Side-chain substitutions in a minibinder for a LuxR family protein

The target is a putative transcriptional regulatory protein of the bacterial LuxR family.

Target sequence, possibly a single domain: MDASRTLHIVDPDARQRAELARLALAAGRHAEVYGTVGEVADFRPEAGIAVVRDHAPWGGIRAAMAHFTDRYVGLPVLAVAPWPDTAQVVAAIRAGAIDFLPLPLTAAVLRAALVRVQPDAEAHAAAQRRLIDARRRVRALTRREREVLEWLTRGSSNKAIARMLKISPRTVEIHRANMMAKLGARHPAEAVRICLETQP

Starting binder sequence: MIERTVEKDGRERVLRIEEVDADAEASYYEATDDGVEIPARKEGNLFTFEKDGIPASSRTGDEDDRIELLIVVAERIMER

Modelled complex:
Amino acid sequence: MDASRTLHIVDPDARQRAELARLALAAGRHAEVYGTVGEVADFRPEAGIAVVRDHAPWGGIRAAMAHFTDRYVGLPVLAVAPWPDTAQVVAAIRAGAIDFLPLPLTAAVLRAALVRVQPDAEAHAAAQRRLIDARRRVRALTRREREVLEWLTRGSSNKAIARMLKISPRTVEIHRANMMAKLGARHPAEAVRICLETQP
Amino acid sequence: MIERTVEKDGRERVLRIEEVDADAEASYYEATDDGVEIPARKEGNLFTFEKDGIPASSRTGDEDDRIELLIVVAERIMER
Repeated sequence: MDASRTLHIVDPDARQRAELARLALAAGRHAEVYGTVGEVADFRPEAGIAVVRDHAPWGGIRAAMAHFTDRYVGLPVLAVAPWPDTAQVVAAIRAGAIDFLPLPLTAAVLRAALVRVQPDAEAHAAAQRRLIDARRRVRALTRREREVLEWLTRGSSNKAIARMLKISPRTVEIHRANMMAKLGARHPAEAVRICLETQP
Repeated sequence: MIERTVEKDGRERVLRIEEVDADAEASYYEATDDGVEIPARKEGNLFTFEKDGIPASSRTGDEDDRIELLIVVAERIMER
């Protein structure tokens, strides 16, 4: 199964989820259905495209995008709703949806939309893979290595770090070298950048 | 076992989803829509129908999804 071909379908109603799944299968895609945005955020899919019902009780697409951002879900989002007015469509796009597809929807219209967004989806997946990898490297740091990194992000010298941690400057250098190696960083600026990029 | 009677195209159909095996990783199901048999698998909250290269899954834990997706997959298989 090619995960990049999965449509992550989010709609509060089981019958509507099934109808979107029917369209996804007819468009040659895999379908995975969810009842809430939170369920997608909990699973944290790394590939595919989210098809999200613009649902006012959830706070619309703005709330959905905020939830995905909070949980580091980086999927491109196609918004759907019946009978959208212009204000609704504009709000969804401003919130970060790549496109808005009015319901009812045909497989042909869905296929055309998927073709239009595919380059953005691939770029997004690549960026997400880089972020996930960087987080894994940061999580592999020991407590001391993380403490050294945190003081480095504040601009502290090795000597200042040694005072703050109550260890020798030589011991700081050892922790720093190990931290740099684990992050794949060749100089401190790269390590700081990785730390800041992986923070929410 | 899930068993539901639904009306589709002016006709009543009995839909069944029955667990037929389980191991440490998953539970395995046989689902039936009007004589069309479709295997399914549950891993945690993930419930997946797959037959003839037509996968559809649900992560909701909602039995309504299982019934609705069974119908969708069965129809797709019959369309050929």

All structures and outcomes described here are model predictions, and none comes from an experiment.

1. The first design makes two substitutions in the binder's helix, E68L and R76F. In the starting baseline, Glu68 forms a salt bridge with target Arg15 and rests against Ala18, while binder Arg76 lies against target Leu25. Predicted binding is greatly reduced. No reliable complex emerges, so the cause is uncertain: leucine cannot keep the salt bridge, but the rigid ring at position 76 may also fit poorly.

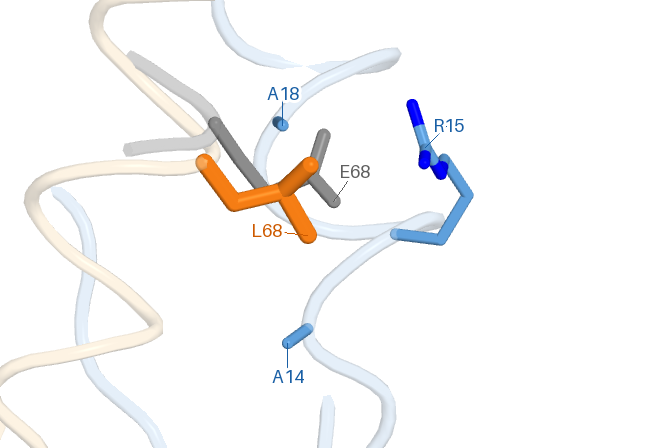
E68L beside target Ala14, Arg15 and Ala18, with the old side chain in gray, the new one in orange and target residues in blue. In every panel, a dashed line is a polar contact in that particular model; some don't hold up in repeat predictions, and the text doesn't count them.

2. V72A is paired with R76Y. On the binder's helix, Val72 touches target Ala18 and Arg22, and Arg76 meets target Leu25. The pair leaves predicted binding sharply reduced, with no dependable placement of the binder. Alanine may leave a gap in a nonpolar contact, although its effect cannot be separated from that of the tyrosine.

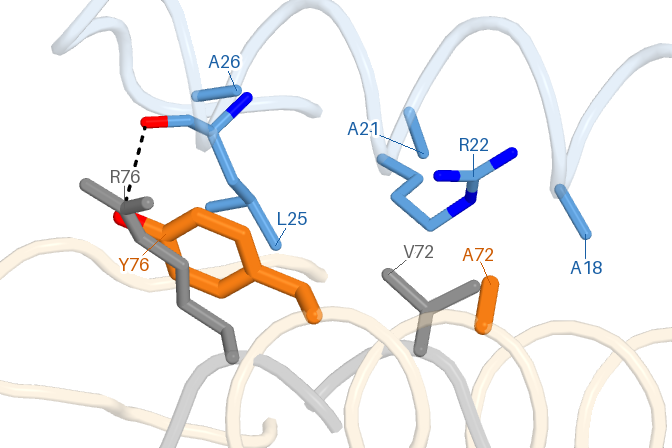
V72A and R76Y with target Ala18, Ala21, Arg22, Leu25 and Ala26.

3. This design carries I67V and R76K in the helix. Binder Ile67 has no consistent target contact, whereas Arg76 leans on target Leu25. Predicted binding is improved, and both substitutions enter the baseline. Lys76 keeps the Leu25 contact, which binder Val72 now shares, and binder Ser57 trades packing against target Glu32 for a hydrogen bond to it. The slimmer lysine may let the helix settle better, though Val67 could contribute indirectly.

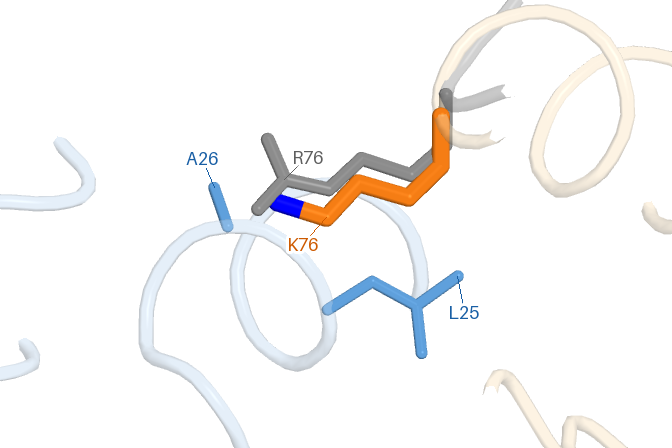
R76K next to target Leu25 and Ala26.

4. D64R and D65W replace neighboring acidic residues early in the binder's helix. Asp64 only grazes target Ala14, and Asp65 makes a salt bridge with target Arg17. Here predicted binding is much reduced, and the binder cannot be placed with confidence. Charge is a plausible cause, since the design removes a partner of Arg17 and adds a positive group near an arginine-rich target helix. Tryptophan's bulk may also interfere.

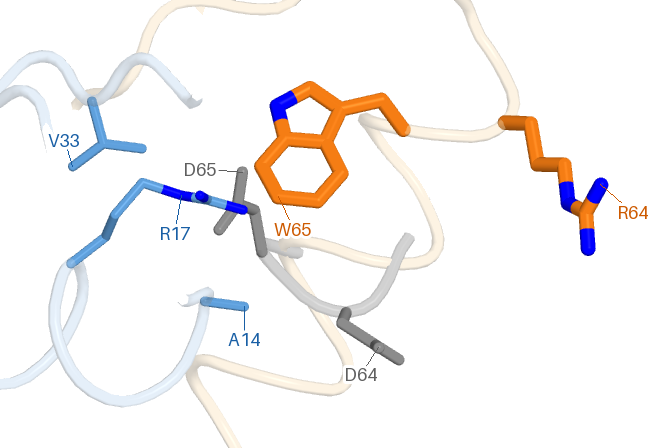
D65W and D64R overlaid on the baseline's pose, with target Ala14, Arg17 and Val33.

5. The substitutions are R59F and V72D. Arg59, in a binder loop, lies against target Glu32, Tyr34 and Phe43, with a salt bridge to Glu32 and a backbone hydrogen bond to Val33. Binder Val72 contacts target Ala18, Arg22 and Leu25. Predicted binding is severely reduced, and the modelled arrangement is unreliable. Phenylalanine gives up a charge pair, while aspartate brings a charge into a nonpolar contact; either could be costly.

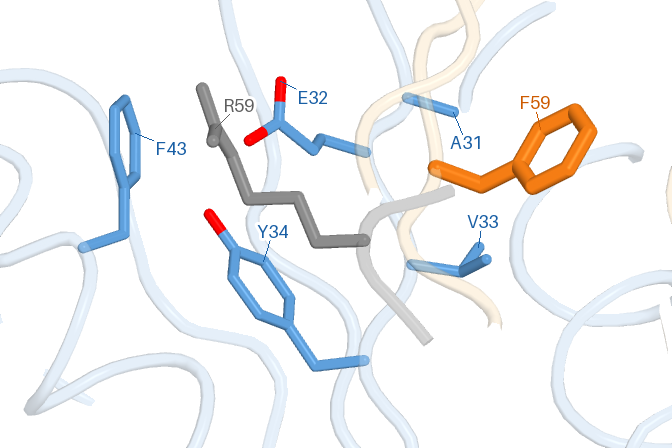
R59F superimposed on the baseline's pose, near target Glu32, Val33, Tyr34 and Phe43.

6. V72M and E75A sit one helical turn apart. Binder Val72 nestles among target Ala18, Arg22 and Leu25, and binder Glu75 pairs with the charge of that same arginine. With these substitutions, predicted binding is strongly reduced. There is no trustworthy complex to inspect, but methionine may be too long for the site, and alanine cannot replace the salt bridge.

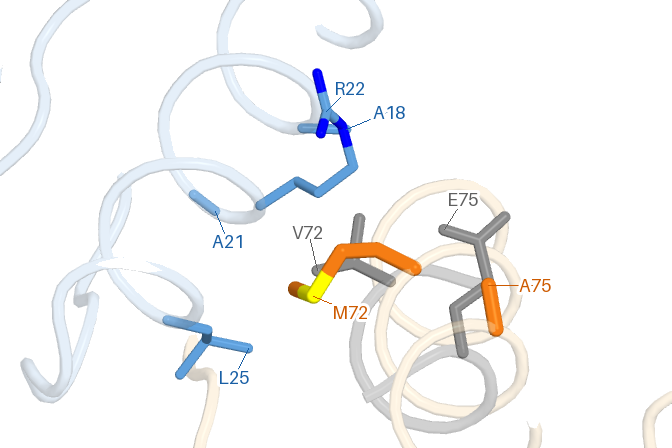
V72M and E75A facing target Ala18, Ala21, Arg22 and Leu25.

7. D65W now appears with V72Q. In the baseline, Asp65 pairs with target Arg17, and Val72 meets target Ala18, Arg22 and Leu25. Predicted binding is reduced by a wide margin, leaving the binder's position uncertain. The helix probably suffers at two points, losing a salt bridge at one and exchanging a compact nonpolar group for a longer, polar one at the other.

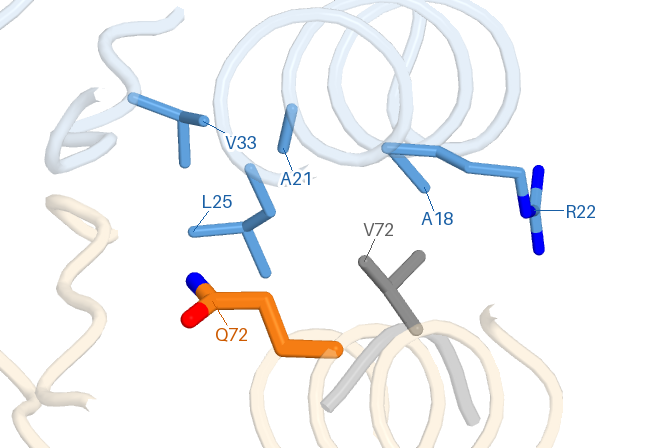
V72Q laid onto the baseline's pose, among target Ala18, Ala21, Arg22, Leu25 and Val33.

8. S58G and R59S lie where a binder strand runs into a loop. Ser58 just brushes target Val33, while Arg59 bonds to that residue's backbone and engages target Glu32, Tyr34 and Phe43. The result is greatly reduced predicted binding, without a well-defined complex. Serine is too short to reproduce arginine's side-chain contacts, and the flexibility of glycine may loosen the end of the strand.

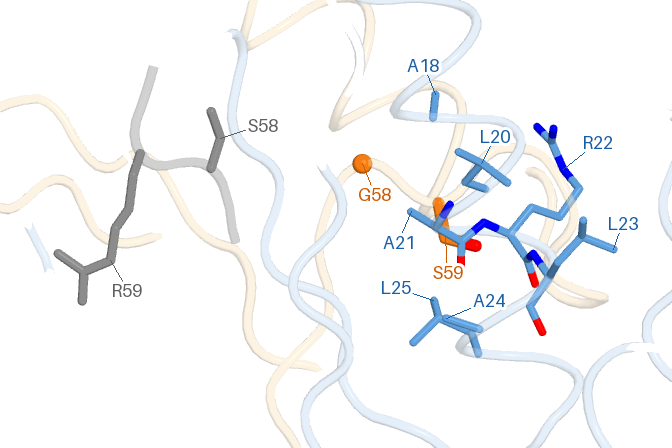
R59S and S58G overlaid on the baseline's pose, with target residues including Ala18, Ala21, Arg22 and Leu25.

9. E37T and P55D alter separate binder strands. Glu37 makes no regular contact with the target; Pro55 touches target His30 and shares a backbone hydrogen bond with Ala31. Together they give improved predicted binding, and this design becomes the baseline. Asp55 retains both contacts and also reaches target Met1, while Thr37 stays out of the interface. Proline lacks an amide hydrogen and often distorts strands, so its removal may help, although neither substitution is tested alone.

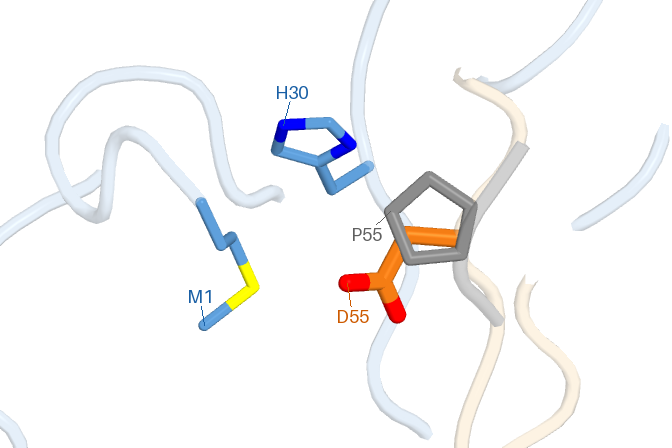
P55D alongside target Met1 and His30.

10. This design combines S58M with E75W. Ser58, on the binder's strand, has only a glancing contact with target Val33, and Glu75, on its helix, forms a salt bridge with target Arg22. Predicted binding is heavily reduced, and no convincing placement is found. As in design 6, loss of the Arg22 pairing is a candidate explanation, but either larger side chain could also crowd the interface.

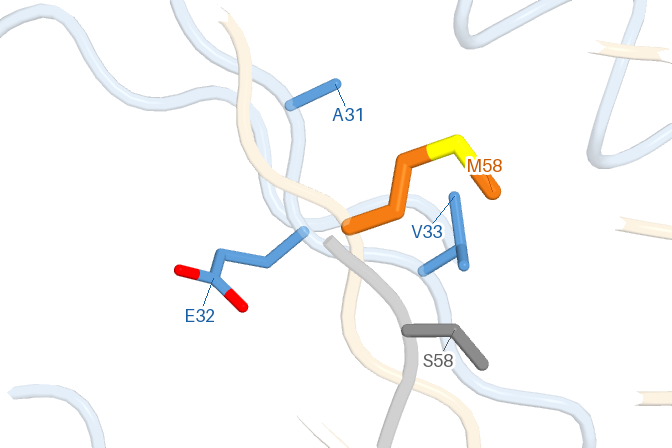
S58M near target Ala31, Glu32 and Val33.

11. D64F and V72Y introduce aromatic rings into the binder's helix. Asp64 lightly touches target Ala14, and in the current baseline Val72 rests on target Ala18 and Arg22. For this pair, predicted binding is greatly reduced. Phe64 lies against target Ala14 and Arg15, and Tyr72 keeps valine's partners. However, binder Glu68 loses its salt bridge to Arg15, and binder Ile54 and Leu69 part from target Leu25 and Val33, respectively, which now meet binder Ala56 and Asp65. The rings appear to make their contacts at the expense of the surrounding fit.

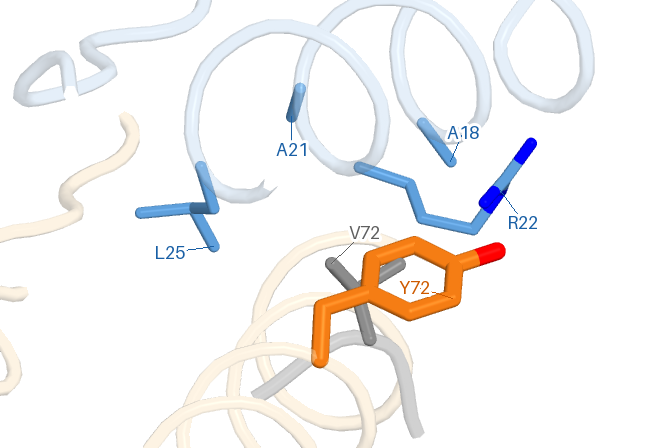
V72Y with target Ala18, Ala21, Arg22 and Leu25.

12. D33Y and D55S both fall in binder strands. Asp33 has no persistent target partner, while Asp55 touches target Met1 and His30 and bonds to the backbone of Ala31. Predicted binding is improved, so the baseline takes on both substitutions. Ser55 keeps the backbone bond and forms a hydrogen bond with His30; Tyr33 gains no lasting contact. The small hydroxyl side chain may suit the histidine, though an indirect effect of Tyr33 remains possible. The gain comes despite binder Lys8 approaching the like charge of target Arg22.

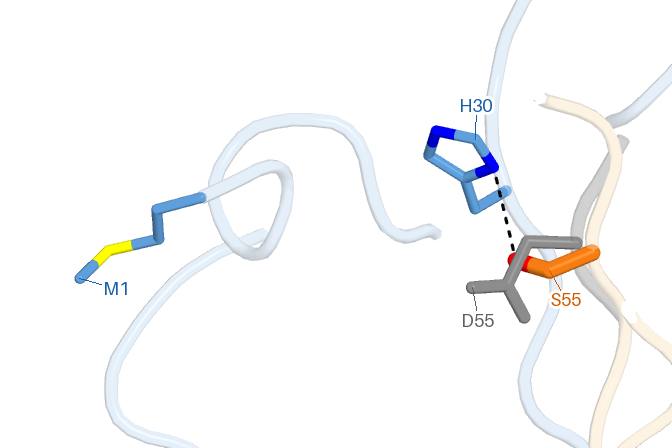
D55S beside target Met1 and His30.

13. S57V is combined with R59N. Binder Ser57 pairs through its backbone with target Ala31 and Val33, and binder Arg59 contacts target Glu32, Val33, Tyr34 and Phe43. This time predicted binding is reduced. The backbone bonds persist, Val57 rests against Glu32, and Asn59 still meets Tyr34 and Phe43, the latter also touched by binder Leu46. Position 59 has lost its salt bridge and packing with Glu32, a likely cause, although valine may share responsibility.

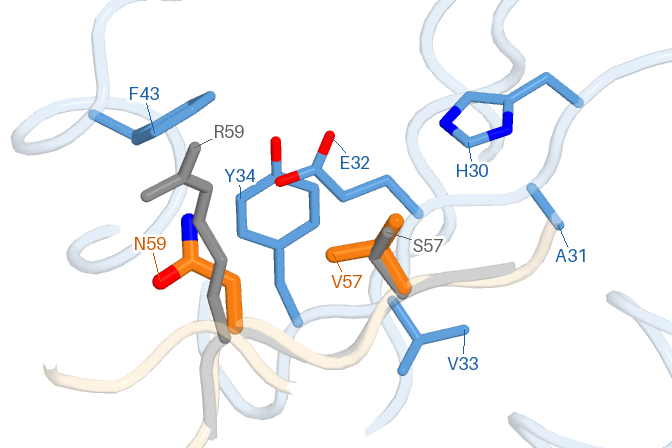
R59N and S57V along the target strand from His30 to Tyr34, with Phe43 also drawn.

14. R59N is next paired with S55N. In the baseline, Ser55 hydrogen-bonds to target His30 and Ala31, and the Arg59 side chain spans target Glu32, Tyr34 and Phe43. Reduced predicted binding follows. Both positions keep their backbone bonds, but Asn55 lies against target Met1 and His30 without the hydrogen bond to the histidine. Asn59 retains the aromatic contacts and hydrogen-bonds to Glu32, while binder Leu46 reaches Glu32 and Phe43. Taken with design 13, this suggests that a neutral amide cannot fully replace arginine's charge and reach.

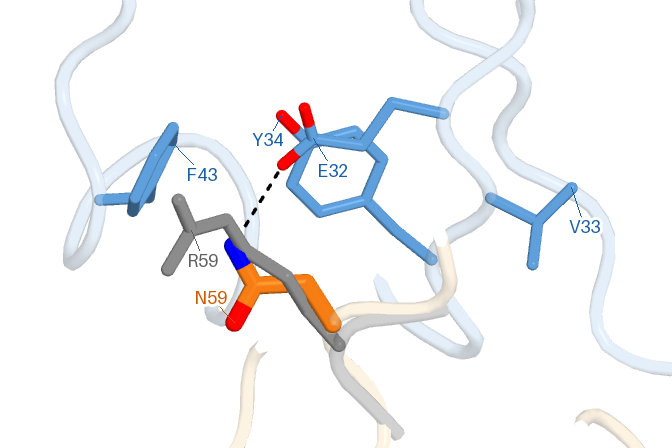
R59N among target Glu32, Val33, Tyr34 and Phe43.

15. The substitutions here are S55R and T60S. Binder Ser55 bonds to target His30 and Ala31, and Thr60, in the binder's loop, rests on target Tyr34. Predicted binding is essentially unchanged, and the baseline is retained. Arg55 keeps the backbone bond and lies against target Met1 and His30. Ser60 only skims target Arg17, Val33, Gly35 and Glu39, while binder Asp65 gains a contact with Val33. Unless opposing effects cancel, neither the His30 hydrogen bond nor threonine's packing seems essential.

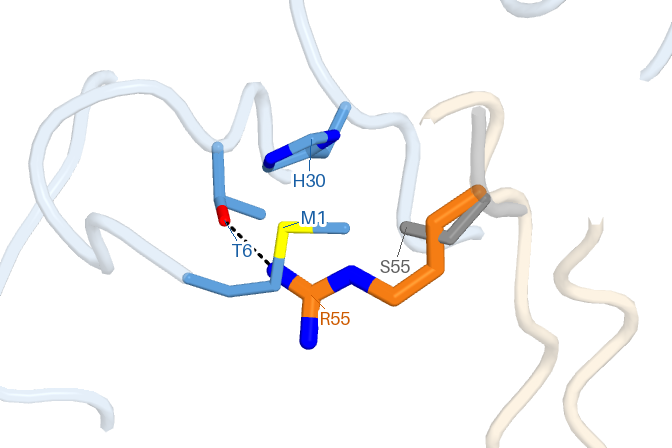
S55R with target Met1, Thr6 and His30.

Design 12 is the best overall, with predicted binding greatly improved over the start. It carries D33Y, E37T, P55S (by way of aspartate), I67V and R76K.

Final binder sequence: MIERTVEKDGRERVLRIEEVDADAEASYYEATYDGVTIPARKEGNLFTFEKDGISASSRTGDEDDRVELLIVVAEKIMER

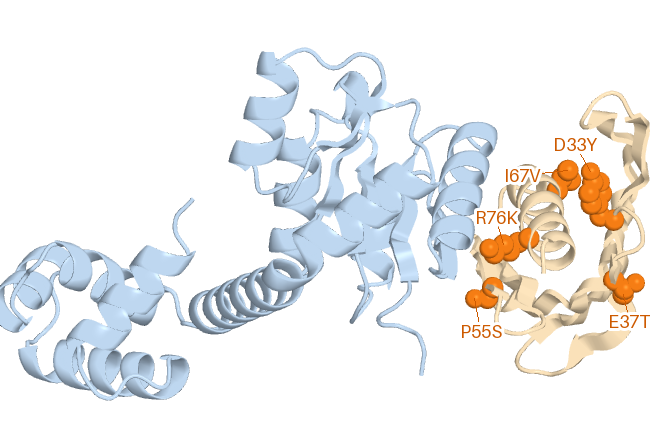
The whole final complex, with the target in pale blue, the binder in pale orange and side chains that differ from the start as orange spheres.

Against this target, the predictions favor a binder that pairs a strand with the target's strand and lays a helix along the neighboring target helix. Binder positions 55, 57 and 59 supply backbone hydrogen bonds to target Ala31 and Val33. Position 55 appears to prefer serine to proline or aspartate, but also accommodates arginine. At position 59, arginine is favored, probably because it both pairs with target Glu32 and lies against Tyr34 and Phe43.

Along the binder's loop and helix, acidic residues answer the target's arginines: Asp62 and Asp65 meet Arg17, Glu68 meets Arg15, and Glu75 meets Arg22. Compact, nonpolar Val72 fits against target Ala18, Arg22 and Leu25, while binder Leu69 covers target Val33, and binder Ile54 and Lys76 adjoin Leu25. Because every substitution comes in a pair, these individual preferences remain inferences. Within that limit, the predictions favor keeping the salt bridges and Val72, and avoiding aromatic rings on the side of the helix that faces the target.